The target is a bacterial MmcQ/YjbR family DNA-binding protein.

Target sequence: MGYPWLDEYCTAKRGAVRDYKVEWDAVRYLLCDKMFAMRGTEKTGRAIITLKLLPEEGEFLRRQYADIIPGYYMNKQHWNSVYLDGAVPEDVLRGMVDKSYELLLASLTKQQRAQVTGE

Starting minibinder sequence: MNLKEIKKLLEKLEKETDPDDEFRIFLNIVFNKLAAGQIDEEFAKIIIRALRKDAKRYPKKVSDPEIVREAQEVAESYIKILIKKFGLEKEFNN

Here is the predicted structure of the unmutated complex.
């Protein structure tokens, strides 16, 4: 079982753009040209999604779930990879996507954030 | 450089670059796919072209010349490995 809702959930985030990057062989989910999620495969061919969290939040979740590992291709302090053939509960994964998006949204300029929220 | 030396330089770059630096992310993706034997000849050609393009543009995005030099050195090492592995010298060495 996978997370068949995941692609749509990420793409439906306000202002999100879905982008398949051929040379990365990965799908990116972008807000204002910055990535909040990347979906690809790790070296054994298993599907992963990689998401940004606060370092403390990532460390906490990795202790809770064997299927959450330090970011596979990205900065390992901030990024975390989730095996999509694993056992992480759907609500936990939704929360991780939400947090990654919210961190990126909070990092935007005031003008960028206003454009995303539809002011 | 061999893969061991490349890995050391990638670890250094991770400490020195923005966590979201896309060129460094790409360099990490290539490392893992190379190490896992997951690059066929056609994908290698795509990667080589992208590495050359991104390496050329990287100085416009990062001002530290040491970081630029190190990242470009990794990219060039990958290009050499891939050209040799797939016999692409005629297409890419000119």
């Amino acid at each position: 079982m996978g997370y068949p809702w995941l692609d749509e959930y990420c793409t439906a985030k306000r202002g999100a753009v879905r982008d398949y990057k051929v040379e990365w062989d990965a799908v990116r989910y972008l807000l204002c040209d910055k990535m909040f999620a990347m979906r690809g495969t790790e070296k054994t061919g298993r599907a992963i999604i990689t998401l940004k969290l606060l370092p403390e939040e990532g460390e906490f979740l990795r202790r809770q779930y064997a299927d959450i590992i330090p970011g596979y291709y990205m900065n390992k302090q901030h990024w975390n990879s989730v095996y999509l053939d694993g056992a992480v509960p759907e609500d936990v994964l939704r929360g991780m996507v939400d947090k990654s998006y919210e961190l990126l949204l909070a990092s935007l300029t005031k003008q960028q954030r206003a454009q995303v929220t539809g002011e | 450089m061999n893969l061991k030396e490349i890995k050391k330089l990638l670890e250094k770059l991770e400490k020195e670059t923005d966590p979201d630096d896309e060129f460094r992310i790409f360099l990490n993706i290539v490392f893992n796919k190379l190490a896992a034997g997951q690059i066929d000849e056609e994908f290698a050609k795509i990667i080589i072209r992208a590495l050359r393009k991104d390496a050329k543009r990287y100085p416009k995005k990062v001002s530290d010349p040491e970081i630029v030099r190190e990242a470009q050195e990794v990219a060039e090492s990958y290009i050499k490995i891939l050209i040799k592995k797939f016999g692409l010298e005629k297409e890419f060495n000119n």

All structures and binding effects described here are computed predictions, and none has been measured.

## Mutant 1: p.Phe26Val

Binder Phe26, in helix 2, rests against target Glu23 and Trp24. With valine in its place, the design is expected to be a much weaker binder, so the starting design remains the running best. Val26 still reaches Trp24 but not Glu23, and binder Ala36 loses its contact with target Lys43. The short, branched side chain probably cannot fill the space the ring occupies.

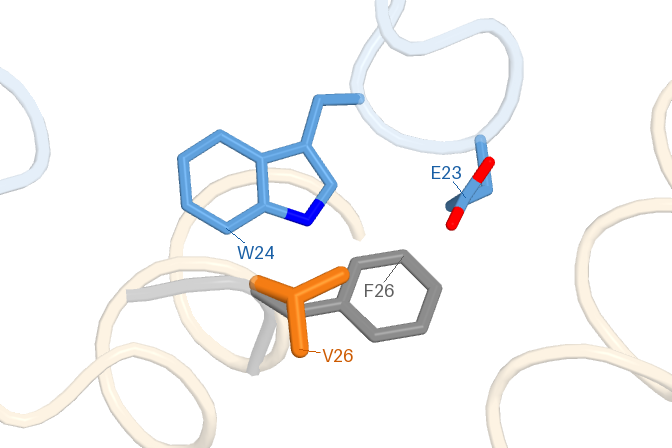
Binder edit p.Phe26Val, with the old side chain in gray, the new one in orange, and target Glu23 and Trp24 in blue. Here and below, any dashes link polar atoms that lie close in one sampled model; some don't hold up in repeat predictions, and the text doesn't count them.

## Mutant 2: p.Glu22Asp

Binder Glu22, in helix 2, lies against target Trp24 and forms a salt bridge with target Arg28. Shortening it to aspartate has a neutral predicted effect, and the edit is not kept. Asp22 retains the Trp24 contact without the salt bridge, which suggests that this ion pair is dispensable.

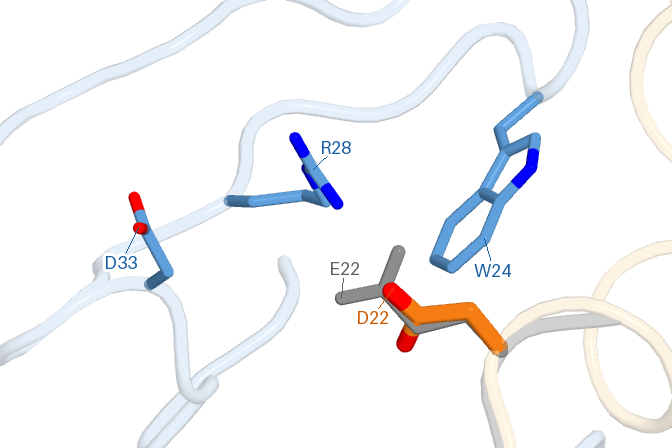
Binder edit p.Glu22Asp with target Trp24, Arg28 and Asp33.

## Mutant 3: p.Glu14Asp

In helix 1, binder Glu14 touches target Asn75 and hydrogen-bonds to the backbone of target Lys76. The aspartate mutant performs about like the running best in silico and does not replace it. Asp14 only grazes Asn75 and loses the hydrogen bond, so those interactions seem to contribute little.

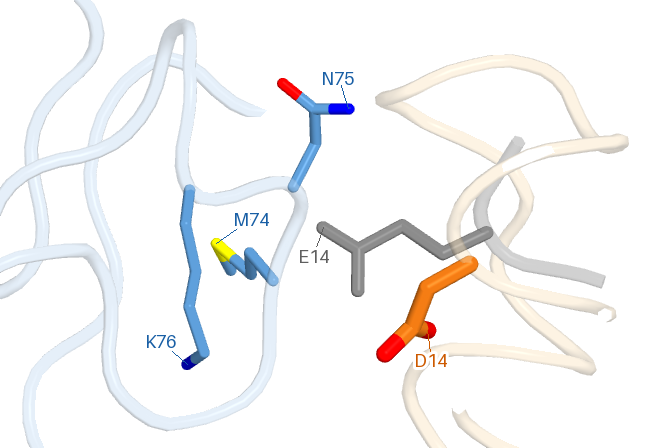
Binder edit p.Glu14Asp with target Met74, Asn75 and Lys76.

## Mutant 4: p.Ile29Asp

Binder Ile29 extends from helix 2 to meet target Trp24, Met38 and Tyr73. The predicted effect of aspartate here is strongly negative, and the edit is dropped. The mutant cannot be placed reliably on the target, leaving no new contacts to interpret. A likely cause is the cost of stripping water from a carboxylate among largely nonpolar side chains, together with the loss of isoleucine's packing.

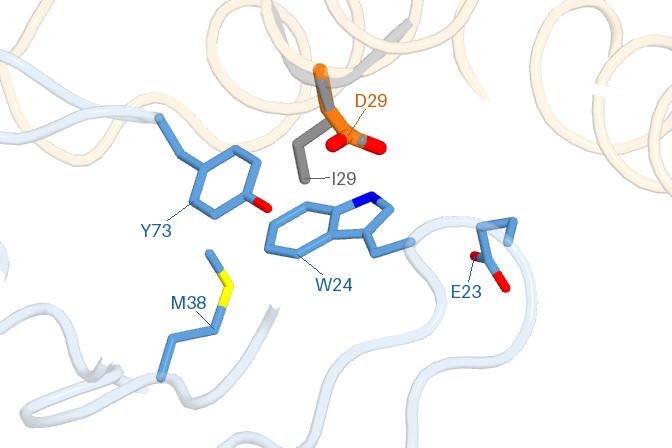
Binder edit p.Ile29Asp with target Glu23, Trp24, Met38 and Tyr73.

## Mutant 5: p.Gln38Asp

Gln38, in a binder loop, hydrogen-bonds to the backbone of target Lys43. Replacing it with aspartate leaves predicted binding about the same, and the running best stands. Asp38 has no lasting contact with the target, and binder Ala36 also comes away from Lys43. This part of the interface appears to tolerate some loosening.

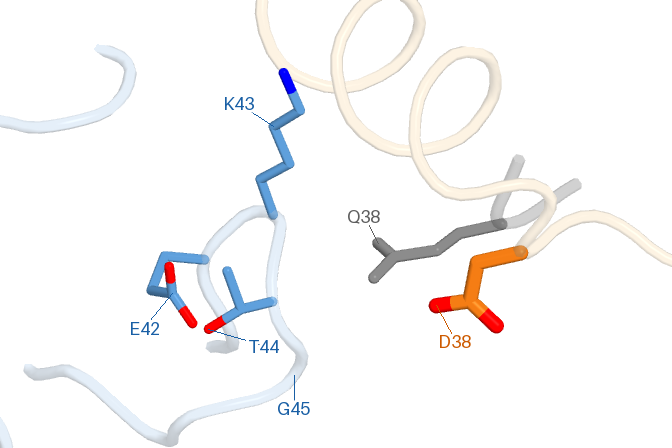
Binder edit p.Gln38Asp with target Glu42, Lys43, Thr44 and Gly45.

## Mutant 6: p.Phe26Tyr

This edit adds a hydroxyl to binder Phe26, the ring lying against target Glu23 and Trp24. The mutant underperforms in silico and is set aside. Tyr26 keeps both contacts and adds a hydrogen bond to the Glu23 backbone, while binder Asp54 is no longer near the like charge of Glu23. These changes look favorable and do not explain the result. One possibility is that the new bond fails to repay the cost of partly burying the hydroxyl.

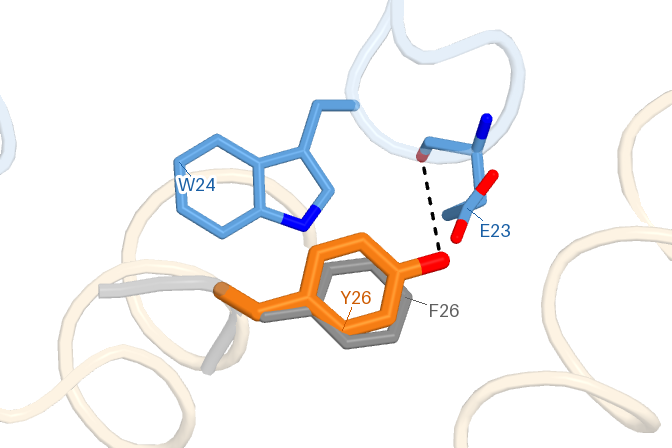
Binder edit p.Phe26Tyr with target Glu23 and Trp24.

## Mutant 7: p.Phe26Leu

Here binder Phe26 gives way to leucine, offering target Glu23 and Trp24 a nonpolar neighbor without a ring. The design is expected to be a weaker binder, so phenylalanine stays. Leu26 touches both target residues, and binder Asp54 again ends up away from Glu23. Hydrophobicity alone seems insufficient: a flat ring probably fits this surface more closely than a branched chain.

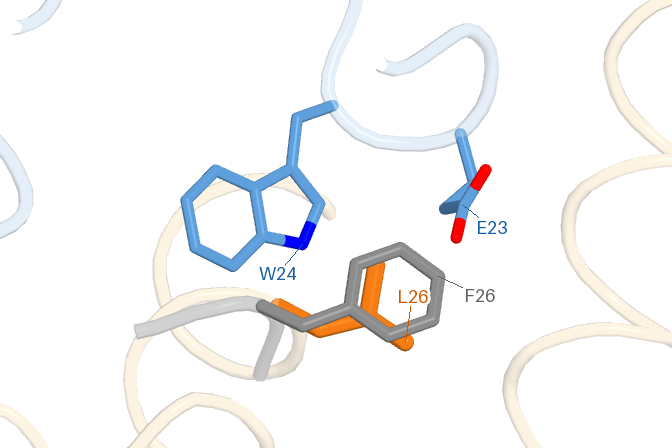
Binder edit p.Phe26Leu with target Glu23 and Trp24.

## Mutant 8: p.Phe26Arg

Arginine brings a positive charge to where binder Phe26 meets target Glu23 and Trp24. The predicted effect is strongly negative, and the running best is unchanged. No dependable binding arrangement emerges, despite the nearby acidic Glu23. Taken with valine, tyrosine and leucine, this points to a preference for a large, flat, nonpolar side chain.

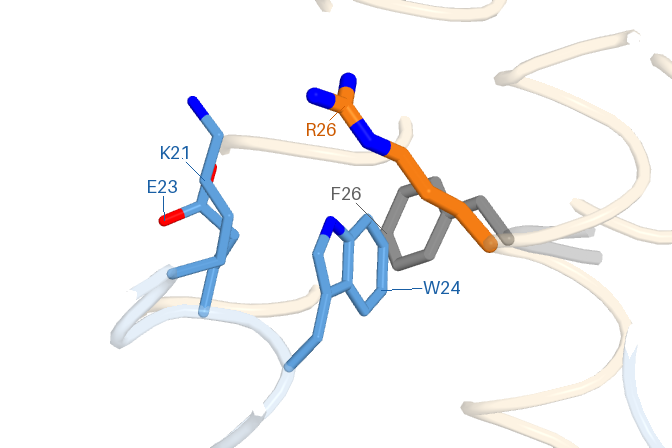
Binder edit p.Phe26Arg with target Lys21, Glu23 and Trp24.

## Mutant 9: p.Asn32Leu

Binder Asn32, in helix 2, sits against Tyr72 and Tyr73 in a target loop. The leucine mutant outperforms the starting design in silico and becomes the running best. Leu32 contacts the same tyrosines, and its nonpolar surface probably suits their rings better than an amide does. Leucine also favors a helix more than asparagine.

Other contacts shift and may contribute. Binder Lys33 trades its salt bridge with target Asp25 for a hydrogen bond to Tyr73, while binder Asn28 stops packing against that tyrosine. New hydrogen bonds also link binder Glu14 to target Asn75 and binder Gln38 to the backbone of target Glu42.

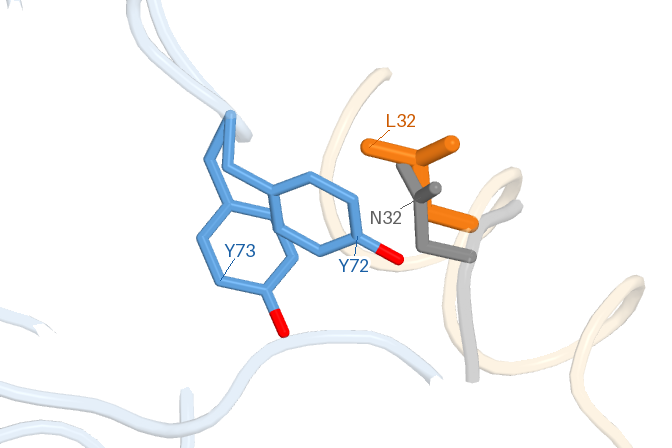
Binder edit p.Asn32Leu with target Tyr72 and Tyr73.

## Mutant 10: p.Lys33His

In the running best, which now carries Leu32, binder Lys33 in helix 2 hydrogen-bonds to target Tyr73. With histidine there, the design underperforms by a wide margin in silico, and lysine is retained. His33 bonds to the backbone of target Trp24 instead. Binder Glu14 loses its hydrogen bond to target Asn75, and binder Gln38 loses those to the backbone of target Glu42 and Lys43. Such scattered losses suggest that the shorter, stiffer side chain changes how the whole binder sits.

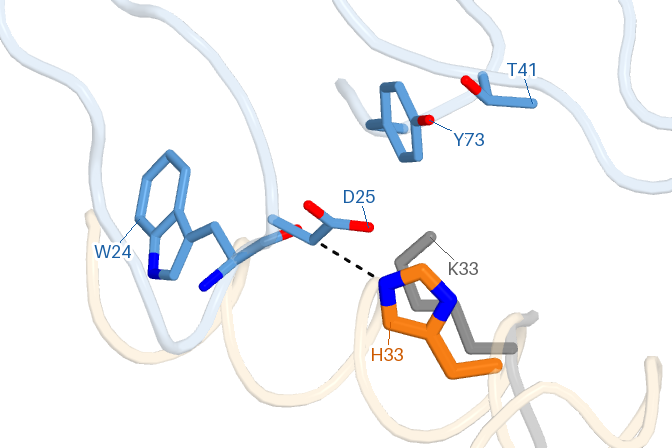
Binder edit p.Lys33His with target Trp24, Asp25, Thr41 and Tyr73.

## Mutant 11: p.Leu32Met

Binder Leu32, lying against target Tyr72 and Tyr73, is exchanged for the more flexible methionine. Predicted binding is essentially unchanged, so leucine carries forward. Met32 touches both tyrosines, consistent with a site that favors nonpolar bulk without demanding one exact shape.

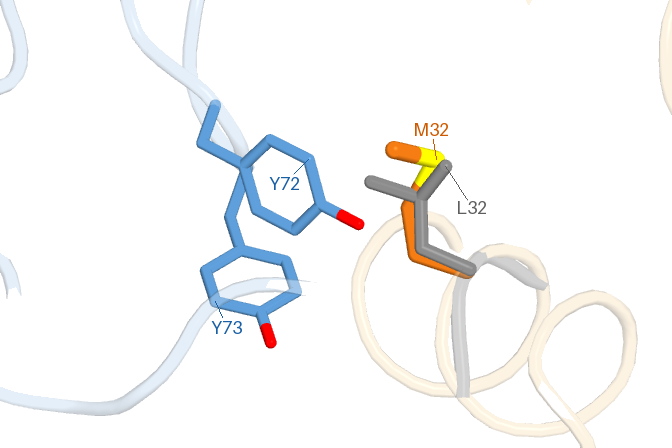
Binder edit p.Leu32Met with target Tyr72 and Tyr73.

## Mutant 12: p.Glu22Ile

This edit removes the charge of binder Glu22, which contacts target Trp24 and pairs with target Arg28. The mutant is expected to be a far weaker binder and is discarded. Its position on the target is too uncertain to assign contacts. Since aspartate loses the salt bridge without a clear penalty, that loss alone is an unlikely explanation. The site may need an acidic or at least polar residue, or may fit isoleucine's branching poorly.

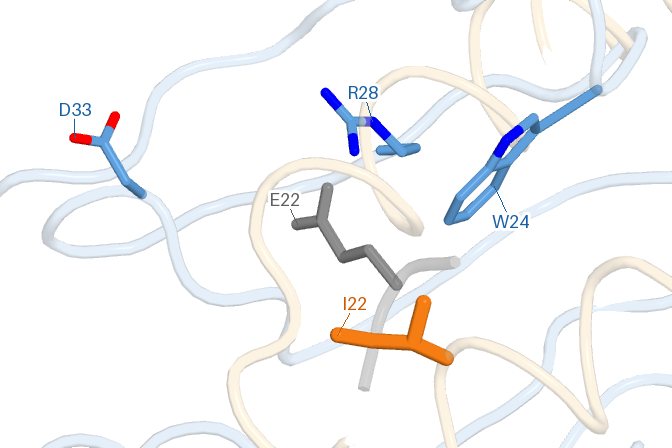
Binder edit p.Glu22Ile, superimposed on the running best's pose, with target Trp24, Arg28 and Asp33.

## Mutant 13: p.Pro59Ala

Binder Pro59 lies in helix 3 and makes no persistent contact with the target. The predicted effect of alanine is positive, and this mutant becomes the running best, carrying both Leu32 and Ala59. Ala59 also stays off the target, but binder Asp20 gains packing against target Trp79. The benefit is presumably indirect. Proline lacks the backbone NH used in helical hydrogen bonds, so alanine may steady the helix and help position the binding face.

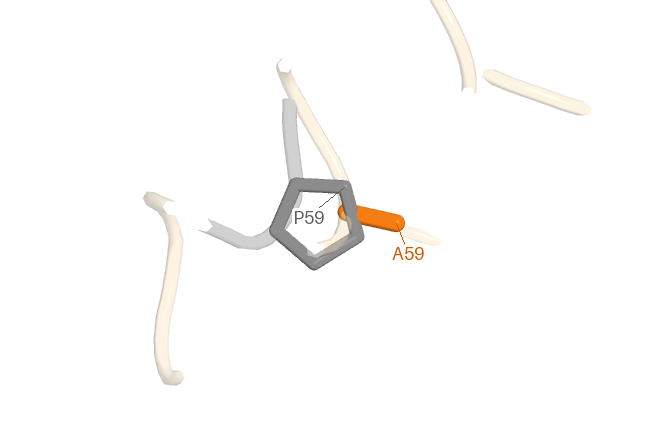
Binder edit p.Pro59Ala, with no target residue near enough to show.

## Mutant 14: p.Phe43Tyr

Binder Phe43, in helix 3, touches target Glu23 and Asp25 in the running best. The tyrosine version comes out about level in silico and is not adopted. Tyr43 keeps the Glu23 contact and hydrogen-bonds to its backbone, but no longer touches Asp25. The gain and loss may roughly cancel.

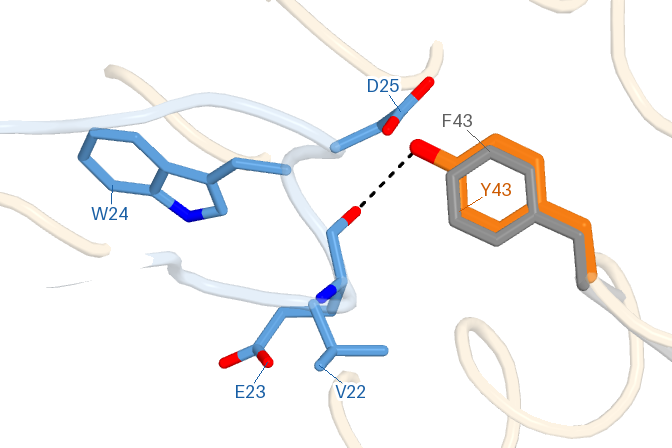
Binder edit p.Phe43Tyr with target Val22, Glu23, Trp24 and Asp25.

## Mutant 15: p.Phe31Tyr

Although it belongs to helix 2, binder Phe31 has no stable contact with the target. Adding a hydroxyl makes no appreciable difference to predicted binding, and the running best holds. Tyr31 does not engage the target either, which probably explains the neutral result.

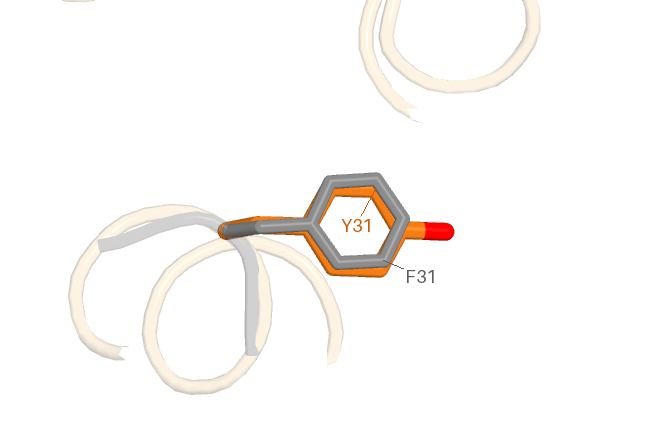
Binder edit p.Phe31Tyr, with no target residue close enough to draw.

## Mutant 16: p.Glu73Leu

Binder Glu73 sits in helix 4, outside the interface. Swapping it for leucine has a neutral predicted effect, and the edit is left out. Binder Leu73 finds no regular partner on the target, so the added nonpolar surface apparently has nothing there to act on.

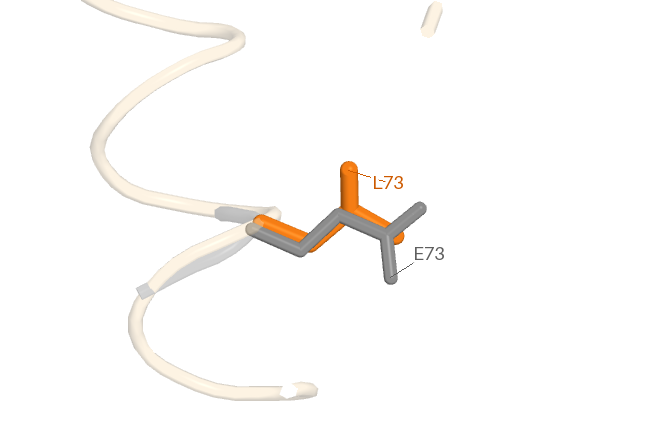
Binder edit p.Glu73Leu, with no target residue within drawing range.

## The overall best and what the predictions favor

The overall best combines p.Asn32Leu and p.Pro59Ala. It is expected to be a stronger binder than the starting design, and its interface is predicted with confidence.

Final sequence: MNLKEIKKLLEKLEKETDPDDEFRIFLNIVFLKLAAGQIDEEFAKIIIRALRKDAKRYAKKVSDPEIVREAQEVAESYIKILIKKFGLEKEFNN

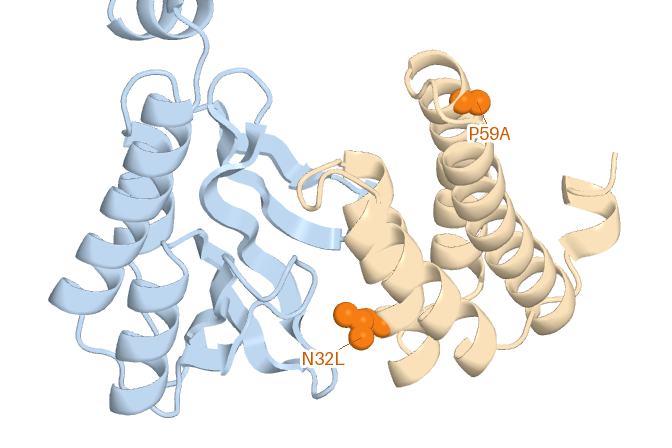
The final complex, with the target in pale blue, the binder in pale orange, and the changed binder side chains Leu32 and Ala59 as orange spheres.

The predictions favor a binder whose helix 2 lays a nonpolar face across target Trp24 and the loop holding target Tyr72, Tyr73 and Met74. Binder Ile25, Phe26, Ile29 and Leu32 form that face, though Ile25 is untested. Position 26 prefers phenylalanine to every alternative tried, position 29 strongly prefers isoleucine to aspartate, and position 32 does well with leucine or methionine.

Beside this face, the models favor glutamate or aspartate at binder position 22, near target Trp24 and Arg28, and lysine over histidine at binder position 33, where it reaches target Tyr73. Away from the interface, alanine is preferred to proline at binder position 59. Binder positions 14, 31, 38, 43 and 73 each accept the one replacement tried, without predicted gain.

The changes to avoid, by these predictions, are shrinking or hydroxylating binder Phe26, putting charge into the nonpolar face, and replacing binder Glu22 with isoleucine or Lys33 with histidine. A new hydrogen bond is not enough reason to keep an edit: binder Tyr26, His33 and Tyr43 each bond to the target backbone, yet none improves predicted binding.